# Substitutions in a minibinder against a Rhodobacterales DUF1801 domain-containing protein

Target sequence: MGFVLDTRLGTFEDVAAKVPAHRPLLEAIRALVARHAPGAVESASAREGSVWWGMGGNKMKDGFAWAMPHKAHVNFGFMQGAHLPDPQGRLDGTGKSLRHVKLRTPAEVEDPALAALLDAAVAERRAAAEGAPGHDTKG

Starting binder, 67 residues: MKKLKMEVIRDEDGNIYIYLYFEDDEYYRFEILQDEDGSIEIYFYNDDGDVTDITLEEFIEKLKELQ

Folding the sequences together gives this model.
């Protein structure tokens, strides 16, 4: 997969192995993210049961997307989802920034609306990491 | 009655993750994350897996409205 792995809290395998019924869907989401954000940092929490992707390992600061399985579906979410264009109305959520889509099958991952949301999320977080006035490099 | 459990994890960057869950539940209902700069976010999950987020300050304001 073209990720930089942050394994401090667990791995993708730790999450996927616990939910065999959702594993194909998690793998499809992971593949989508790898295609759209090559070189992203992939983090996972075995305790939380989730995987997230970002410009670095800090979930809240660096993260652009996450995947978390639930009983009947997998949430595919965007940490800055409230600020993303959503012309197809795919995003759910009412909080400050988090938005998500509920996915049930690997085929749903192929919806171009999801790819567009992911591209917007990656662009937002990449710009935040690179373009902020006074942003410290490597500090 | 199910027992409520709390787990605290710290990473190398100083982030703190607090998980609140019932003992035999695979899915927690409540997560608190504190960043290395001290910012605190609270995440709530309902039975359908919907997630929402609020800052600690906003949560406290909501509680004050209930007095």
């Amino acid at each position: 997969m073209g990720f930089v792995l942050d394994t401090r809290l667990g791995t993708f395998e730790d999450v996927a192995a616990k939910v065999p019924a959702h594993r194909p869907l998690l793998e499809a989401i992971r593949a989508l993210v790898a295609r759209h954000a090559p070189g992203a940092v992939e983090s996972a929490s075995a305790r939380e049961g989730s995987v997230w992707w970002g410009m670095g390992g800090n979930k809240m600061k660096d993260g652009f997307a996450w995947a978390m399985p639930h009983k009947a579906h997998v949430n595919f979410g965007f940490m800055q989802g409230a600020h993303l264009p959503d012309p197809q109305g795919r995003l759910d959520g009412t909080g400050k920034s988090l938005r998500h889509v509920k996915l049930r099958t690997p085929a749903e991952v192929e919806d171009p609306a999801l790819a567009a949301l992911l591209d917007a999320a990656v662009a937002e977080r990449r710009a935040a990491a690179e373009g902020a006035p006074g942003h410290d490099t490597k500090g | 009655m199910k027992k409520l459990k709390m787990e605290v994890i710290r990473d190398e960057d100083g982030n703190i993750y607090i998980y609140l869950y019932f003992e035999d539940d695979e899915y927690y209902r409540f997560e608190i994350l504190q960043d290395e700069d001290g910012s605190i976010e609270i995440y709530f999950y309902n039975d359908d897996g919907d997630v929402t987020d609020i800052t600690l300050e906003e949560f406290i304001e909501k509680l004050k409205e209930l007095q």

The target site comprised strand residues, including W66, M68, H100 and K102, the helical residues K59 to K61, and loops bearing R8, R47, E48, H70, K71 and T94 to L98.

All structures and effects were computed rather than measured, with outcomes judged by comparing the scores of predicted interfaces. Each mutant was compared with the parent sequence, the best design at that point, and substitutions were carried forward only where stated.

## 1. Y19F and D53E

This pair was predicted to diminish binding. It removed a hydroxyl from strand 2 and lengthened an acidic side chain in strand 5. Neither parent nor mutant was placed reliably on the target, so contacts offered no explanation.

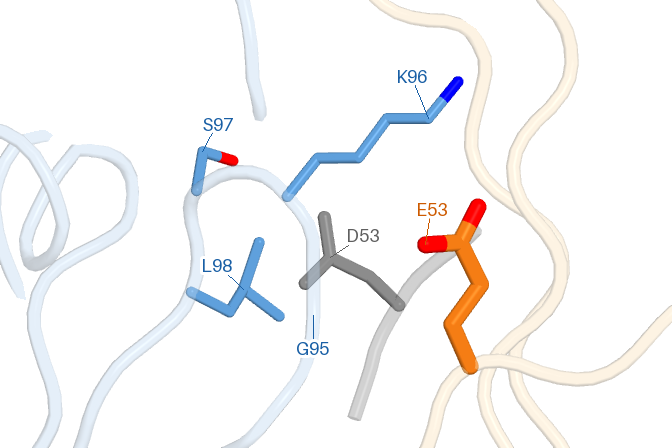
D53E is shown with target G95, K96, S97 and L98, with the old side chain gray, the new one orange and target residues blue. The close-ups each come from a single predicted structure, whose polar contacts are dashed; the text counts only contacts that most of the models share.

## 2. D13E

The D13E mutant was inferior by the score. This loop residue kept its charge and gained a methylene group, and the binding mode remained unresolved.

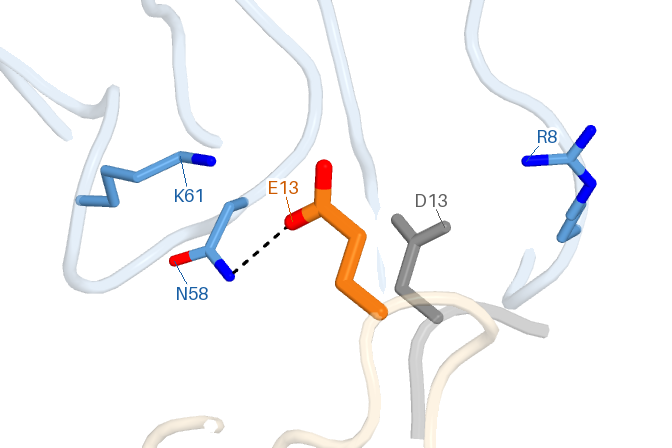
D13E is shown with target R8, N58 and K61.

## 3. V51I

With V51I, the binder was predicted to bind more weakly. Enlarging this branched side chain in strand 5 still gave no dependable placement to interpret.

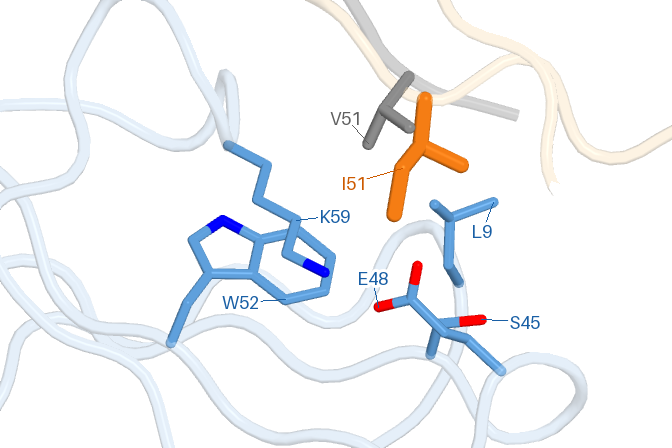
V51I is shown with target L9, S45, E48, W52 and K59, with the old binder superimposed on the new pose.

## 4. E7Y and Y28R

Together, these substitutions were predicted to boost binding, and both were retained. A defined complex emerged, with Y7 in strand 1 lying against target R47, while loop residue R28 made no consistent contact. An aromatic ring can pack well against arginine, but neither substitution was tested alone.

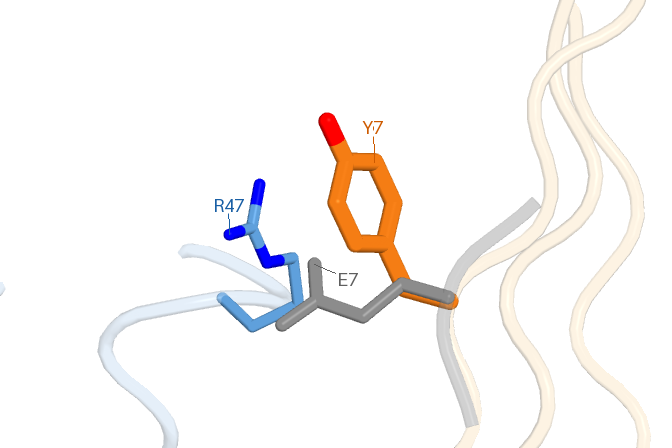
E7Y is shown with target R47.

## 5. D48W

D48W was predicted to be severely damaging. The backbone of this loop residue had formed a hydrogen bond with target K102, whereas the mutant could not be positioned reliably. Aspartate suits tight turns, and a bulky indole may have disturbed the loop.

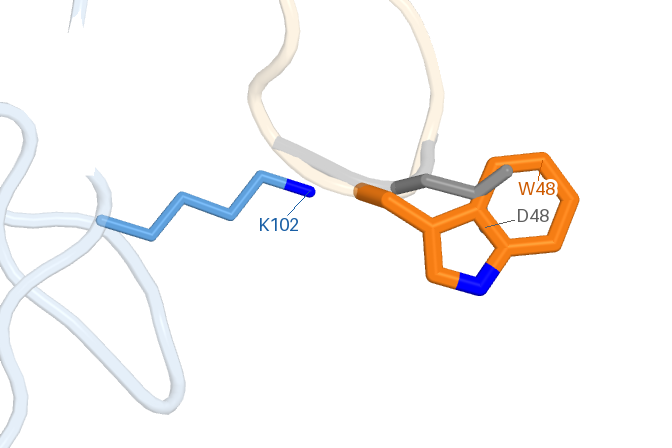
D48W is shown with target K102.

## 6. V51L

The V51L mutant was far inferior by the score. Valine had nestled against target W66, L98 and H100, with a backbone hydrogen bond to H100. Leucine left the complex undefined, possibly because a larger side chain fitted this patch poorly.

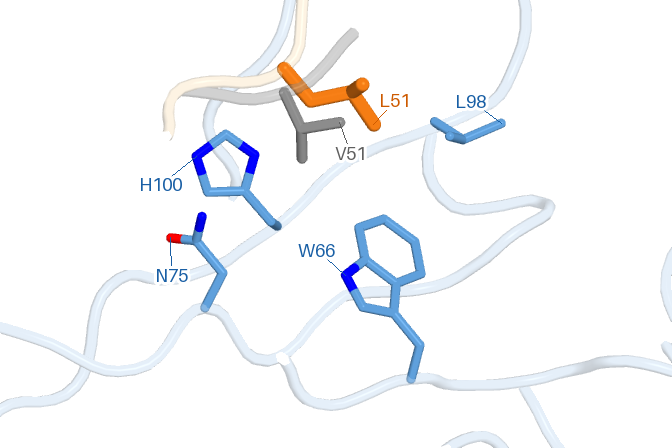
V51L is shown with target W66, N75, L98 and H100.

## 7. Y19N

Much weaker binding was predicted for Y19N. The tyrosine had rested against target R47 and E48 and hydrogen-bonded to E48. The mutant had no reliable placement, suggesting that the short amide could not replace the ring's surface and reach.

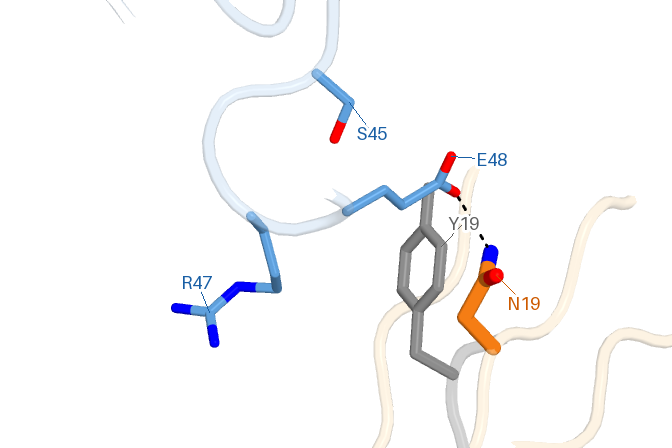
Y19N is shown with target S45, R47 and E48.

## 8. Y19R and D47N

This combination was predicted to diminish binding sharply, and the binding mode became uncertain. Binder loop residue D47 had only grazed target H70, so losing the tyrosine beside target R47 and E48 seemed the likelier cause, although the effects were not separated.

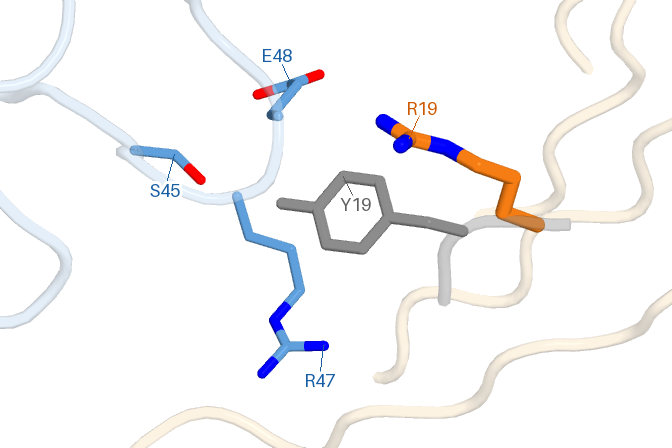
Y19R is shown with target S45, R47 and E48.

## 9. T52E

T52E was predicted to be advantageous and entered the parent sequence. In strand 5, a hydrogen bond to the target G95 backbone gave way to one with target T94, perhaps through glutamate's longer reach. Binder R28 also replaced R29 in bonding to the target E48 backbone. Binder V51 lost its backbone bond to target H100, and binder D53 its packing against target K96.

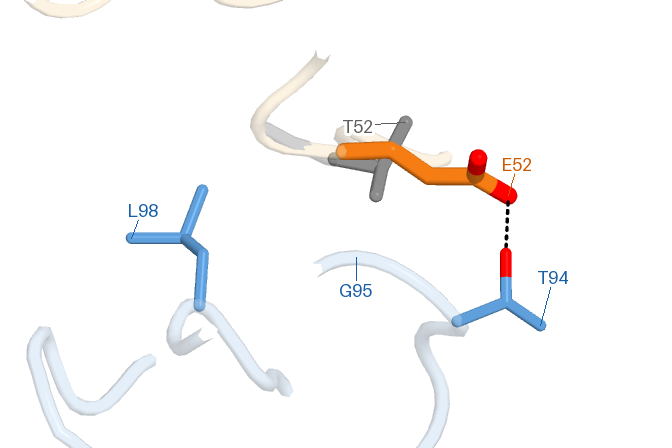
T52E is shown with target T94, G95 and L98.

## 10. Y19R and D48E

This mutant was predicted to bind far more weakly. Binder R19 still lay against target E48 but hydrogen-bonded to the target R47 backbone instead, and binder E48 kept the backbone bond to target K102. The binder shifted, losing the D11 and D13 salt bridges to target R8 and the Y17 contact with target L9. New contacts with target K71 and K96 apparently did not compensate.

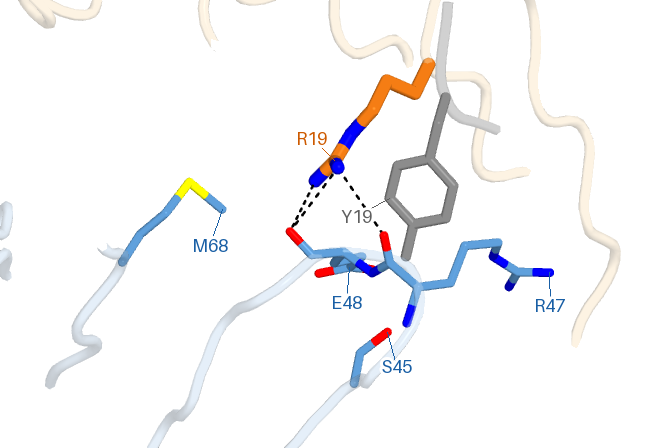
Y19R is shown with target S45, R47, E48 and M68.

## 11. S39W

S39W was predicted to be tolerated, scoring about the same, and was not adopted. Both side chains at this strand 4 position merely brushed target M60, so the added bulk apparently found little to pack against.

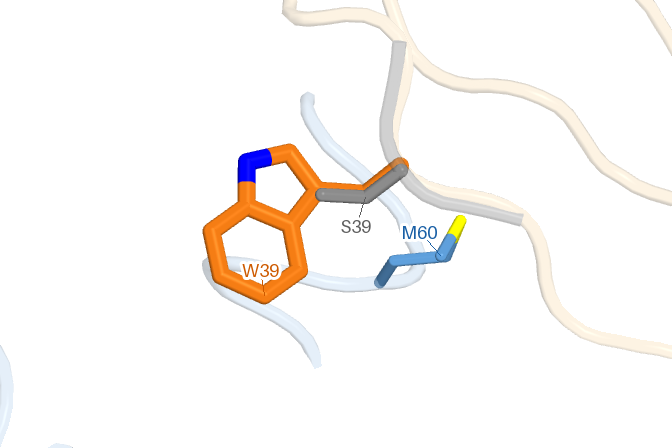
S39W is shown with target M60.

## 12. D13N and D48S

By the score, this pair was markedly inferior. Binder D13 had formed a salt bridge with target R8, and binder D48 a backbone bond with target K102. The mutant lacked a defined placement, which could reflect lost charge pairing, altered loop shape or both.

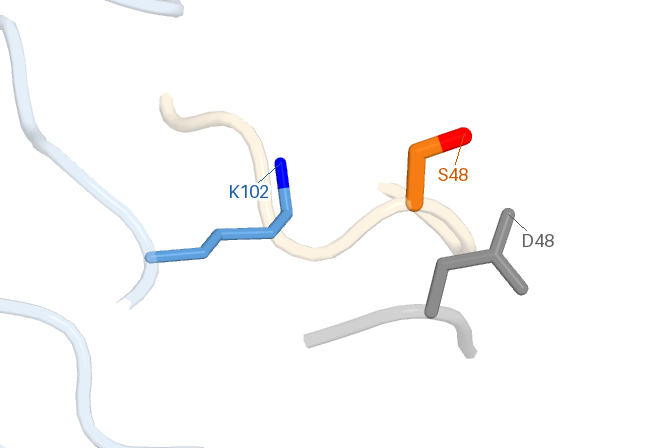
D48S is shown with target K102.

## 13. R28M

Tighter binding was predicted for R28M, which was carried forward. Arginine had packed against target E48 and bonded to its backbone, whereas methionine only skimmed target E48 and M68. Elsewhere, binder E31 gained packing against target E48, and binder G49 a backbone hydrogen bond to target H73. The benefit may have been indirect, or due to removing a positive charge near a largely basic site.

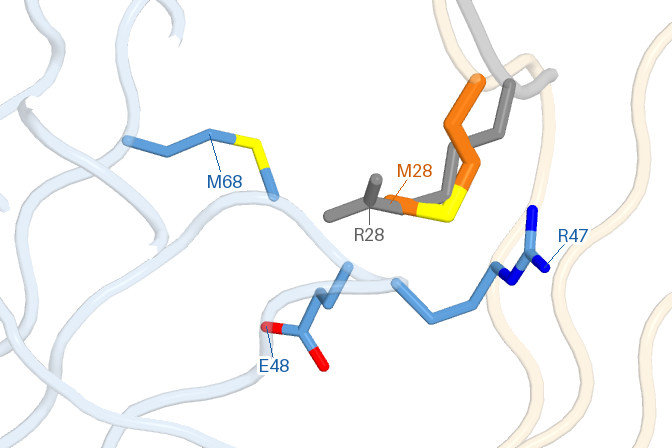
R28M is shown with target R47, E48 and M68.

## 14. Y45W

Y45W was predicted to be damaging. Both rings at this strand 4 position lay against target M68, so the contacts did not explain the preference for tyrosine.

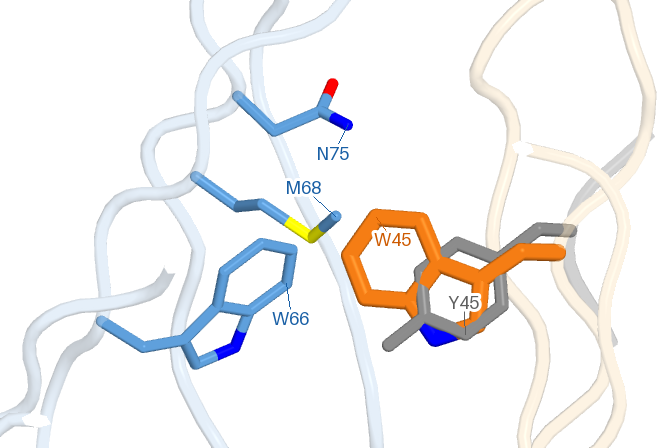
Y45W is shown with target W66, M68 and N75.

## 15. D35S and E41R

These substitutions were predicted to diminish binding greatly. Both acids, in strands 3 and 4, had contacted target M60. R41 kept that contact and hydrogen-bonded to target S97, S35 bonded to target N58, and binder E52 gained contacts along target G93 to G95. However, binder D37 lost its salt bridge to target K61, and binder E31 its packing against target E48. A less acidic surface may have suited the nearby target lysines poorly.

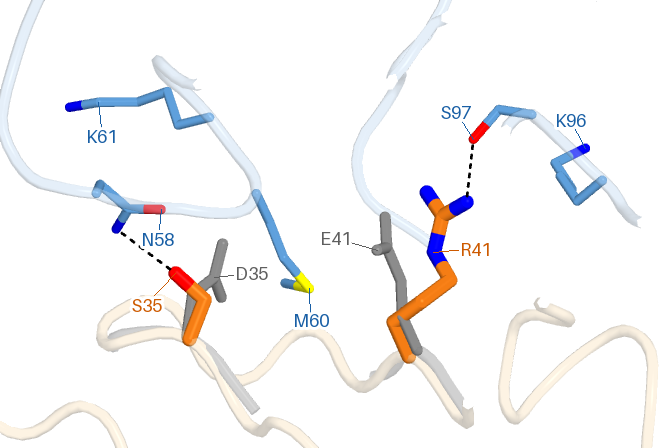
E41R and D35S are shown with target N58, M60, K61, K96 and S97.

## 16. Y7E and V51I

This double mutant was inferior by the score. E7 kept the packing against target R47 and added a salt bridge, while I51 contacted target M68 in place of H100. Among other rearrangements, binder Y27 lost its contacts with target K71. V51I had also been unfavorable alone in the starting design, so the decline could not be assigned to Y7E.

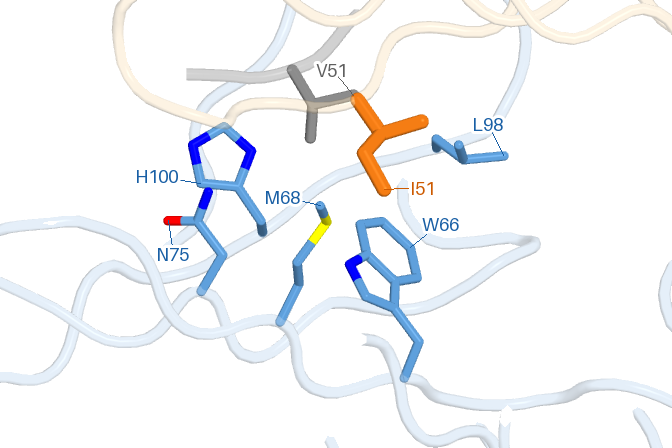
V51I is shown with target W66, M68, N75, L98 and H100.

## 17. Y27D and D53H

This pair was predicted to be highly damaging. Loop residue Y27 had rested against target H70 and K71 and bonded to the K71 backbone, while D53 had hydrogen-bonded to the backbone of target K96, S97 and L98. No reliable complex remained. Histidine probably could not reproduce the carboxylate's bonding, although losing the tyrosine may also have mattered.

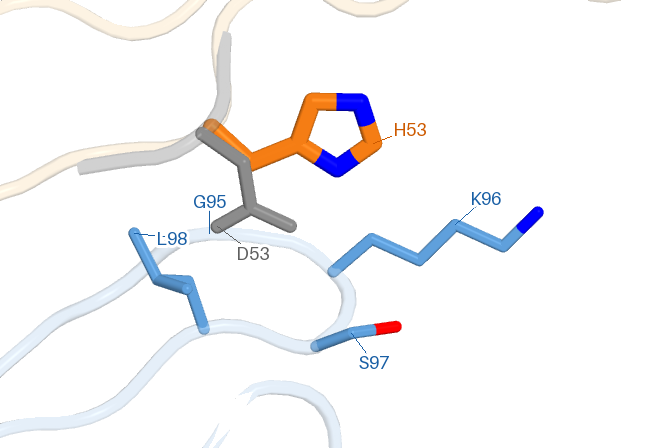
D53H is shown with target G95, K96, S97 and L98, with the mutant superimposed on the earlier design's pose.

## 18. E12L

The E12L mutant was predicted to bind much more weakly. Glutamate in this loop had lain against target R8, which leucine scarcely reached, suggesting a role for charge attraction. Contacts appeared with target R47, N58 and K96, but binder D35 and D37 lost their packing against target M60 and K61, respectively.

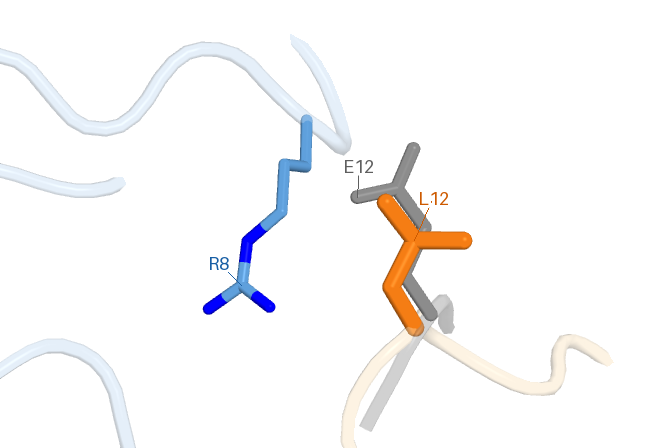
E12L is shown with target R8.

## Final design and target preferences

The best design was mutant 13, which carried E7Y, Y28M and T52E relative to the start. It was far superior to the start by the score, and its interface was predicted with confidence.

Final sequence: MKKLKMYVIRDEDGNIYIYLYFEDDEYMRFEILQDEDGSIEIYFYNDDGDVEDITLEEFIEKLKELQ

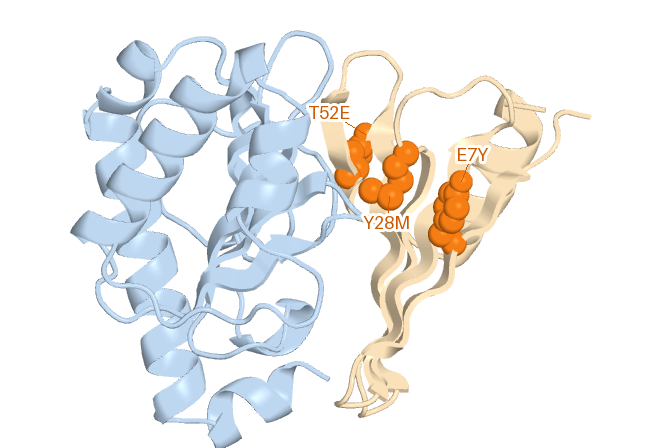
The final complex is shown with the target pale blue, the binder pale orange and side chains that differ from the start as orange spheres.

The predictions favored an acidic binder facing the target's basic residues. Binder D11, E12 and D13 met target R8, binder E31, E36 and D37 paired with target K59 or K61, and binder D50 paired with target K102. Tyrosines supplied packing: binder Y7 and Y19 at target R47, Y27 at target H70 and K71, and Y45 at target M68. In and beside strand 5, the preferred binder residues were aspartate at 48, a compact valine at 51, and carboxylates at 52 and 53 for hydrogen bonding to the target T94 to L98 loop. Methionine was favored over arginine at binder position 28.

The predictions argued against replacing binder Y19, enlarging Y45, D48 or V51, or removing acids near target R8 and M60, although some of this evidence came only from paired substitutions. A new hydrogen bond or salt bridge did not by itself signal tighter predicted binding.